# Editing a minibinder against an archaeal MarR regulator

A proline sits at the end of a strand in the target, an archaeal MarR family transcriptional regulator, and a 72-residue minibinder lays its first helix against it.

Target sequence: MVLATQMLKENEYVDNLPPSALEVLSVLRREGPLTPKELFEKTELAPRTVRYALKVLLNYKLVKKVPNLQDLRQNFYVVLE

Starting binder: SEDEALFRRLMEALDDMRRVRVAGIRALYERLRRGAERYLSGEVPGFSPERRRRFRERYREVEALFLRELRQ

Backbone model:
Amino acid sequence: MVLATQMLKENEYVDNLPPSALEVLSVLRREGPLTPKELFEKTELAPRTVRYALKVLLNYKLVKKVPNLQDLRQNFYVVLE
Amino acid sequence: SEDEALFRRLMEALDDMRRVRVAGIRALYERLRRGAERYLSGEVPGFSPERRRRFRERYREVEALFLRELRQ
């Protein structure tokens, strides 16, 4: 039951996500692990908009944070399977 | 100290990477390798030979997990 609920939630997120979150998710799906700085560079979104989009995606369990050994101040964000 | 905090954060970061069930796992592995090189090389201030050895051991364990996933 829990797994089925998670799958349905993921299938329904497109209509409930802000456009910025959809854009960030799309870029992460195409380009793999990215930091917020790299997302600023790859989108035309303001830095605070990117960070908000990432917060939304984290809350929906669509992405996770992974440590970035090159710069511990910024995590990579990756799409969950 | 700052050196101890950095080492602790690096070891915790490696432990966090043991579970590699994400899209783009090959690209994530490449990021891991690149990020780890500076700590393995001994060119980081405050990274004693003992801490470098412990980091290397943990890194090799995590790398083995990534390589196993990439071969499947």

All structures here are predicted, and every binding verdict is computed from them rather than measured. Each mutant is built on and compared with the current lead, initially the starting binder. Edited residues belong to the binder, and the partners they touch belong to the target.

1. Ala13 in helix 1 rests on the target's Pro67. In the following loop, Arg19 grazes Lys64, and Val22 lies against Lys64 and Val78. What happens to binding with alanine 13 to valine, arginine 19 to glutamate and valine 22 to asparagine? Predicted binding decreases sharply. No reliable complex emerges. Losing a nonpolar partner for Val78 may contribute, but the edits cannot be separated.

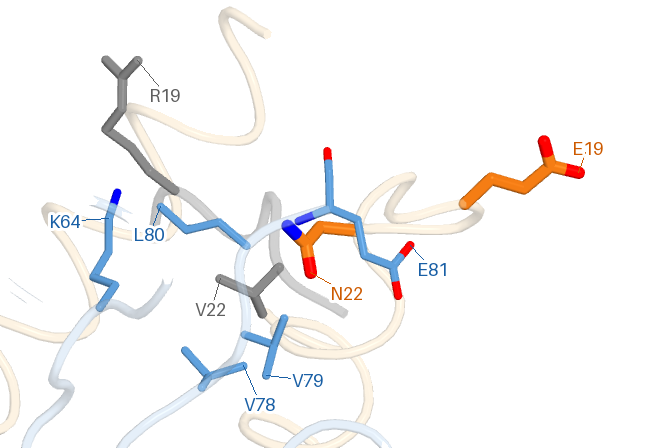
Valine 22 to asparagine and arginine 19 to glutamate, with old side chains gray, new ones orange, and target residues including Lys64 and Val78 blue. The close-ups each come from a single predicted structure, whose polar contacts are dashed; a bond that most other predictions lack is treated as absent in the text.

2. Loop residue Ala23 pairs backbones with the target's Val79. Arg31 in helix 2 forms a salt bridge with Glu38, hydrogen-bonds to the Pro33 backbone and leans on Phe76, while Glu57 in helix 3 has no lasting partner. Is a mutant with alanine 23 to glycine, arginine 31 to isoleucine and glutamate 57 to aspartate stronger or weaker? Much weaker, by prediction. Its placement is uncertain, plausibly in part because isoleucine cannot make arginine's polar bonds.

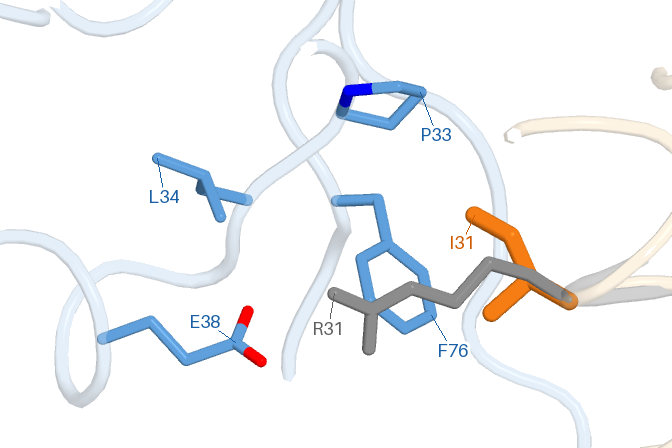
Arginine 31 to isoleucine, beside target Pro33, Glu38 and Phe76.

3. Arg9 in helix 1 touches the target's Leu72 and bonds to its backbone, Ala23 pairs with Val79, and Gly35 in helix 2 skims Leu69 and Gln70. What consequence do arginine 9 to tyrosine, alanine 23 to isoleucine and glycine 35 to leucine have? Modelled binding becomes far weaker. Added bulk may crowd the interface, though there is no dependable structure to show it.

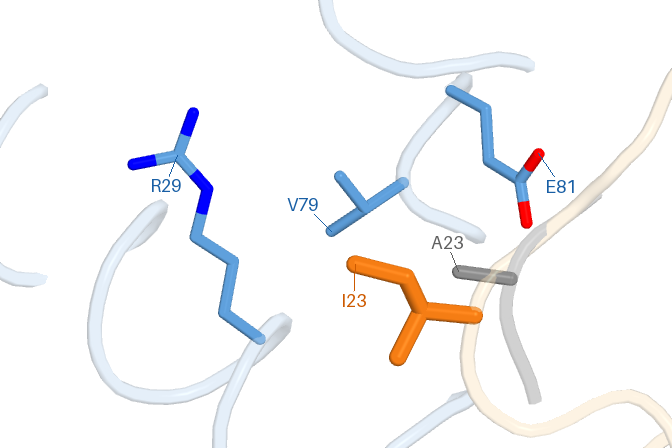
Alanine 23 to isoleucine, beside target Arg29, Val79 and Glu81.

4. Loop residue Arg21 only brushes the target's Leu80 and Glu81. What happens to affinity with arginine 21 to lysine? Predicted affinity rises, and the edit is carried forward. Lys21 makes a backbone-to-backbone hydrogen bond with Glu81. The charge is unchanged, so the slimmer side chain may simply let the loop settle closer.

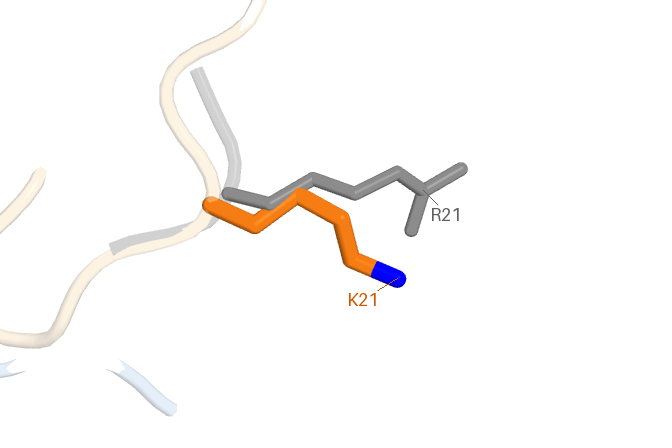
Arginine 21 to lysine, with no target residue near enough to draw.

5. Arg9 holds the target's Leu72, and Leu14, also in helix 1, grazes Leu69. Where does a mutant with arginine 9 to lysine and leucine 14 to alanine land relative to the current lead? Above it in predicted binding, so both edits stay. The binder shifts: Lys9 meets Pro67, and its Leu6 nestles among the target's Pro67, Leu69 and Leu72. This nonpolar cluster may outweigh the contacts lost by binder Leu10, Ala13 and Asp16. Neither edit can be credited alone.

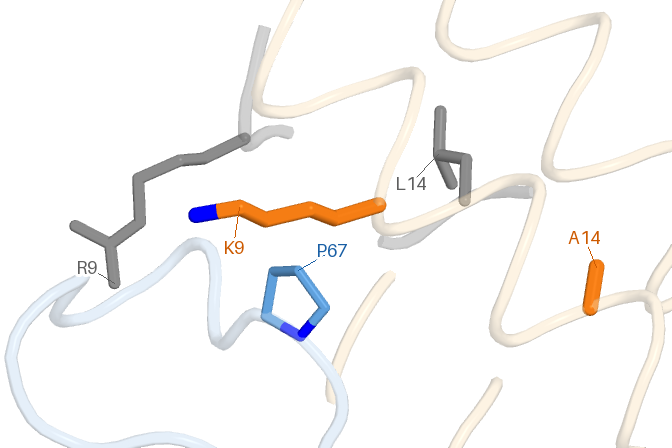
Arginine 9 to lysine and leucine 14 to alanine, with target Pro67 and the old binder overlaid on the new pose.

6. Lys9 now rests on the target's Pro67, while Arg19 touches Leu80 and pairs backbones with Glu81. Do lysine 9 to leucine and arginine 19 to leucine help or hurt? They hurt predicted binding badly. The leucines keep the Pro67 contact and Glu81 bond, but Leu80 is released, and binder Phe55 and Tyr59 leave the target's Leu69. Long, charged side chains may suit one or both positions better.

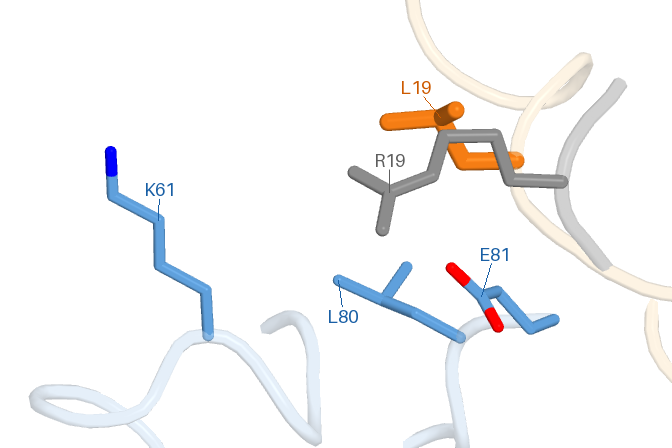
Arginine 19 to leucine, beside target Lys61, Leu80 and Glu81.

7. Lys9 touches the target's Pro67, Met17 in helix 1 scarcely reaches Val78, and Ala23 now lacks a stable partner. What happens to binding with lysine 9 to arginine, methionine 17 to tyrosine and alanine 23 to serine? Computed binding decreases steeply. Arg9 keeps Pro67, but Tyr17 and Ser23 find no lasting contact. Packing lost elsewhere, on the target's Lys64, Val78 and Leu69, may explain the drop.

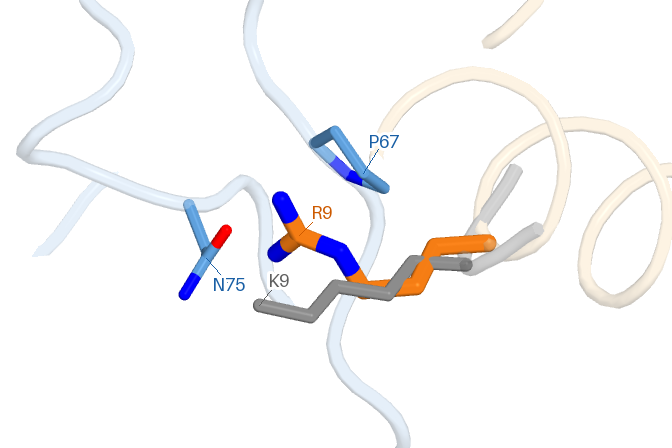
Lysine 9 to arginine, beside target Pro67 and Asn75.

8. Ala23 remains unengaged in the current lead. Does alanine 23 to serine alone give a stronger binder or a weaker one? A weaker one, as modelled. Ser23 pairs backbones with the target's Val79 and touches Glu81, but its loop neighbours swap partners, and binder Arg19 loses Leu80 and Glu81. The rearrangement apparently costs more than it returns.

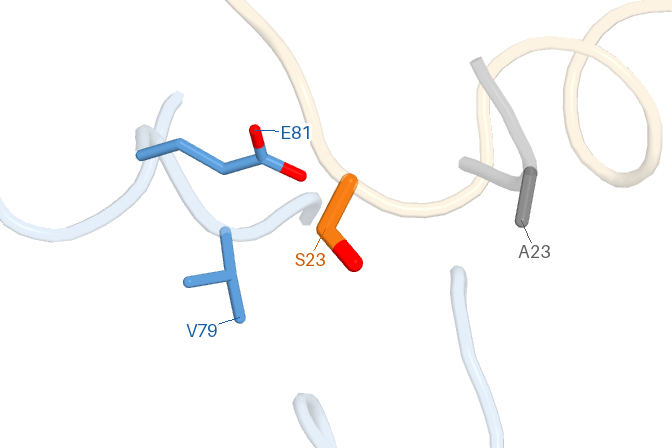
Alanine 23 to serine near target Val79 and Glu81, with the old binder overlaid on the new pose.

9. Met17 makes only glancing contact with the target's Val78. What consequence does methionine 17 to tyrosine have by itself? Predicted binding becomes much weaker. No trustworthy arrangement is found, so perhaps the rigid ring fits poorly in this version of the binder.

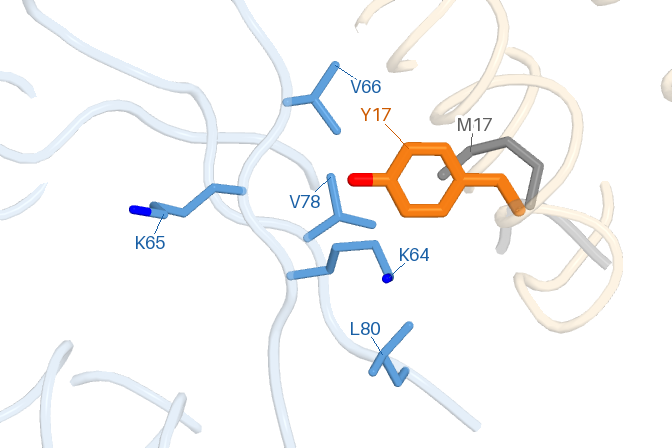
Methionine 17 to tyrosine, beside target Lys64, Val66 and Val78.

10. Leu6 in helix 1 sits among the target's Pro67, Leu69 and Leu72. What happens to affinity with leucine 6 to tyrosine? Expected affinity falls a long way. Tyr6 keeps those partners, adds Asn68 and bonds to the Leu69 backbone, while binder Leu28 gains Val78 and binder Tyr59 loses Leu69. These contacts do not explain so large a fall.

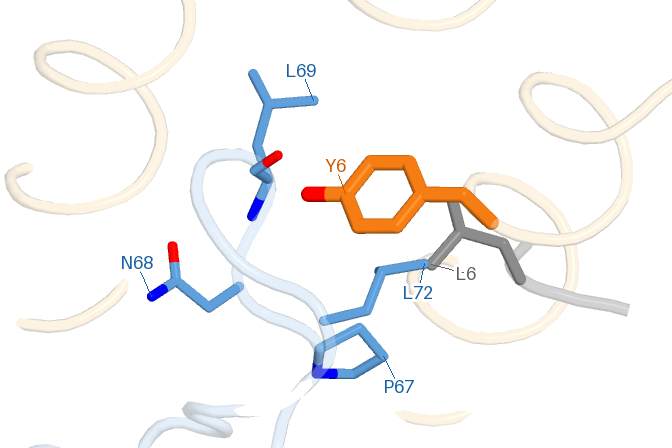
Leucine 6 to tyrosine, beside target Pro67, Asn68, Leu69 and Leu72.

11. Leu28 in helix 2 covers the target's nonpolar Pro33, Val66 and Phe76. Where does the leucine 28 to methionine mutant land? Far below the current lead in predicted binding. It has no convincing docked position. Both residues are hydrophobic, which suggests that leucine's compact, branched shape matters here.

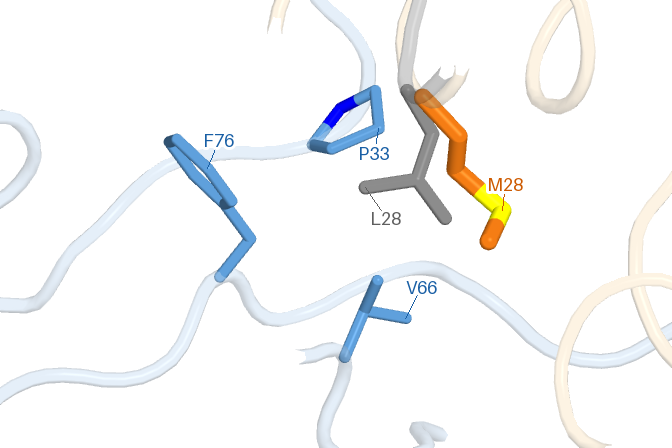
Leucine 28 to methionine, beside target Pro33, Val66 and Phe76.

12. Ala14 and Ala23 have no regular partners, and Met17 grazes the target's Val78. Do alanine 14 to leucine, methionine 17 to tyrosine and alanine 23 to serine help or hurt? They help predicted binding, and all three are kept. The binder shifts, trading its Leu6 cluster for contacts through its Leu10, Ala13 and Asp16. Tyr17 lies on Val66 and bonds to the Pro67 backbone, while Ser23 bonds to the backbones of Arg29 and Val79. Each of those two edits hurts alone. Restored Leu14 merely brushes Leu69, but the combination may favor a pose that accommodates both.

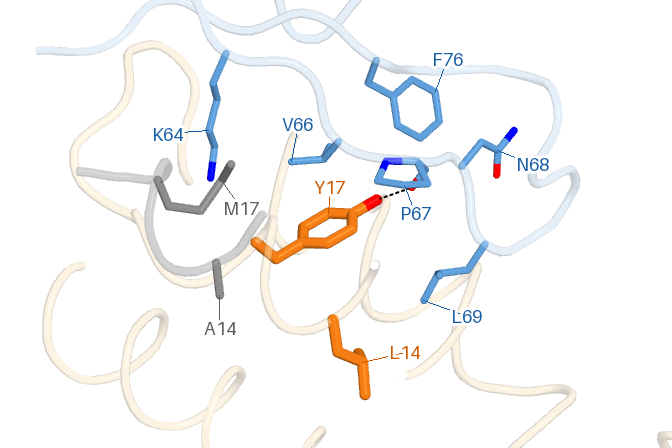
Methionine 17 to tyrosine and alanine 14 to leucine near target Val66, Pro67 and Leu69, with the old binder overlaid on the new pose.

13. Arg19 engages the target's Lys64 and Leu80, Leu28 touches Pro33, and Arg31 holds Pro33, Glu38 and Phe76. What happens to binding with arginine 19 to asparagine, leucine 28 to lysine and arginine 31 to glutamate? Predicted binding decreases drastically. The complex cannot be placed reliably. Glu38 may repel the new glutamate, and lysine probably suits the nonpolar patch poorly.

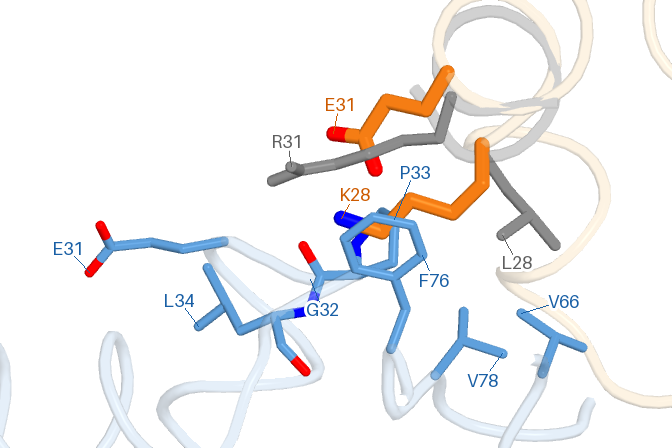
Leucine 28 to lysine and arginine 31 to glutamate near target Pro33, Val66 and Phe76, with the mutant overlaid on the earlier pose.

14. Arg31 links the target's Pro33, Glu38 and Phe76, while Phe55 in helix 3 skims Leu69. Is a mutant with arginine 31 to proline and phenylalanine 55 to tryptophan stronger or weaker? Far weaker, as computed. Pro31 retains only Phe76, and Trp55 has no consistent partner. The missing polar bonds are a likely cause, and proline may also distort helix 2.

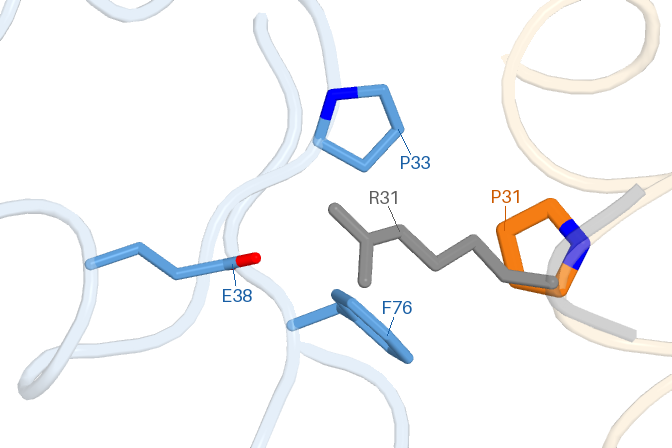
Arginine 31 to proline, beside target Pro33, Glu38 and Phe76.

15. Leu6 grazes the target's Leu72, Tyr17 engages Val66 and Pro67, and loop residue Gly24 brushes Gly32 and Pro33. What consequence do leucine 6 to glycine, tyrosine 17 to glutamate and glycine 24 to threonine have? Modelled binding becomes much weaker. In a shifted pose, Thr24 reaches Val78, Gly6 makes only faint contacts and Glu17 disengages. Losing the ring plausibly matters, and glycine may loosen helix 1.

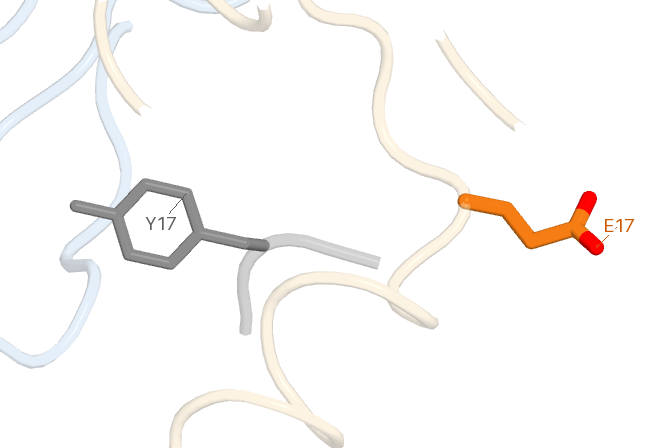
Tyrosine 17 to glutamate, with the old binder overlaid on the new pose and no target residue near enough to draw.

16. Ala13 rests on the target's Pro67, Ser23 bonds to Arg29 and Val79, and Leu32 in helix 2 skims Leu69. What happens to affinity with alanine 13 to leucine, serine 23 to valine and leucine 32 to isoleucine? Predicted affinity falls sharply. Leu13 and Ile32 keep the same partners. Val23 holds Val79 but has no hydroxyl for Arg29, and binder Asp16 and Arg19 lose contacts, any of which may contribute.

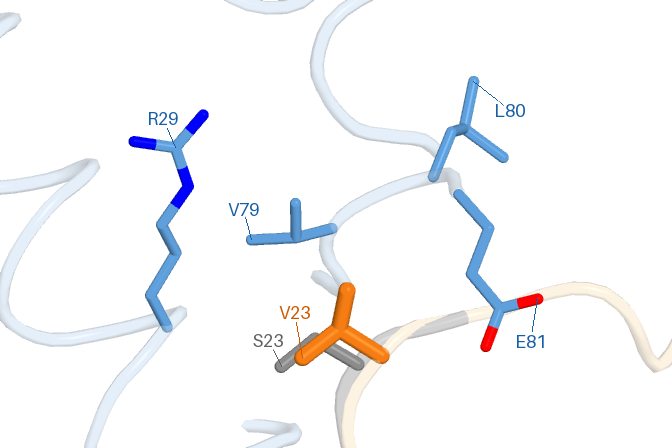
Serine 23 to valine, beside target Arg29, Val79 and Glu81.

17. Leu6 brushes the target's Leu72, Asp16 in helix 1 meets Lys64, Val66 and Pro67, and Ala27 in helix 2 touches Pro33. Where does a mutant with leucine 6 to tyrosine, aspartate 16 to glutamine and alanine 27 to isoleucine land? Below the current lead in predicted binding. All three keep their partners, Tyr6 more firmly, but binder Arg19 loses its bond to Lys64. Removing a negative charge near that lysine may also cost something.

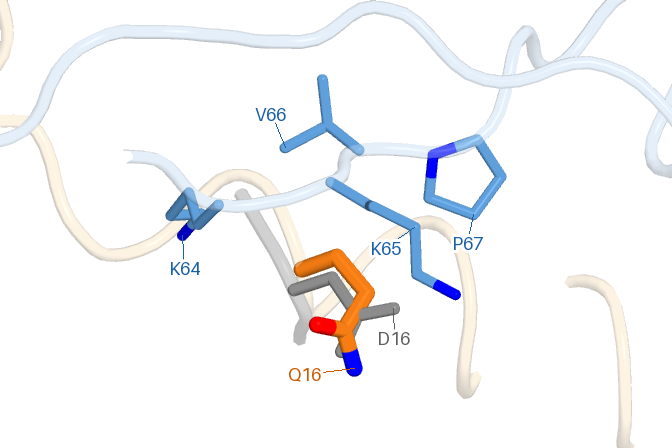
Aspartate 16 to glutamine, beside target Lys64, Val66 and Pro67.

18. In helix 1, Lys9 lightly touches the target's Leu72, and Arg18 grazes Lys64. Do lysine 9 to proline and arginine 18 to alanine help or hurt? They hurt computed binding severely. Pro9 still skims Leu72 and Ala18 is unengaged. Despite some new packing elsewhere, binder Asp16 and Arg19 lose their bonds to Lys64, perhaps because proline disturbs the helix that positions them.

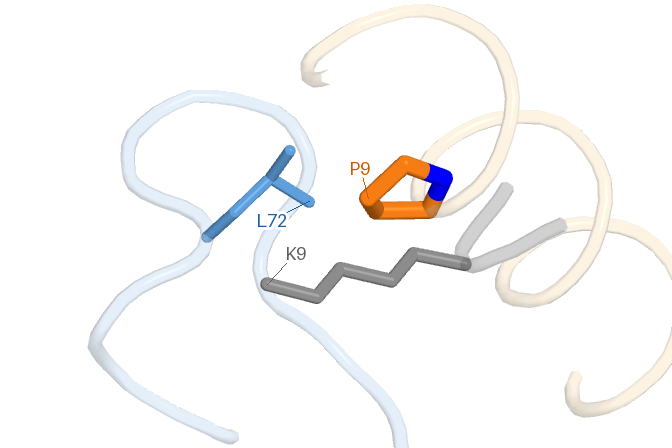
Lysine 9 to proline, beside target Leu72.

The best design is mutant 12, predicted to bind far better than the start. It carries arginine 9 to lysine, methionine 17 to tyrosine, arginine 21 to lysine and alanine 23 to serine, with leucine restored at position 14.

Final binder: SEDEALFRKLMEALDDYRRVKVSGIRALYERLRRGAERYLSGEVPGFSPERRRRFRERYREVEALFLRELRQ

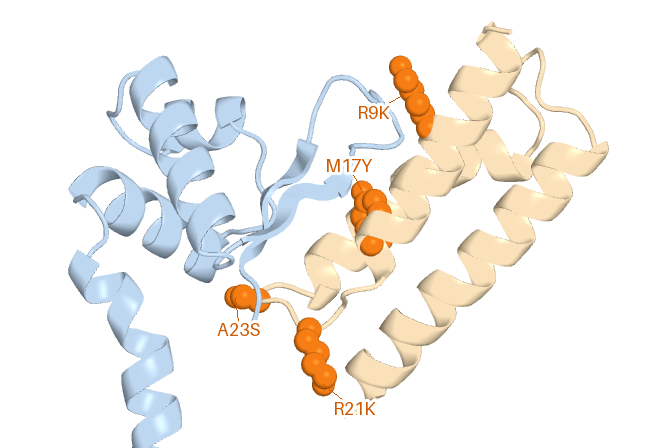
The final complex, with the target pale blue, the binder pale orange and side chains that differ from the start as orange spheres.

The predictions favor a binder that covers the target's nonpolar residues and hydrogen-bonds to the backbone around them. In helix 1, Leu10 meets the target's Leu72, small Ala13 fits against Pro67, Asp16 lies by Lys64, and Tyr17 combines packing on Val66 with a bond to Pro67. The binder's loop does best with long, basic residues at 19 and 21, nonpolar Val22 against Val78, and a small hydroxyl at 23 to reach Arg29 while its backbone pairs with Val79. In helix 2, Ala27 and branched Leu28 cover Pro33, Arg31 supplies the positive charge for Glu38, and Tyr39 bonds to the Leu69 backbone.

The predictions disfavor methionine at binder position 28 and tyrosine at 6. On the evidence of combined edits, they also disfavor replacing Arg31 or Arg19 and putting proline in the contacting helices. Extra contacts alone promise little, and Tyr17 and Ser23 are favored only in the mutant that brings them together with Leu14.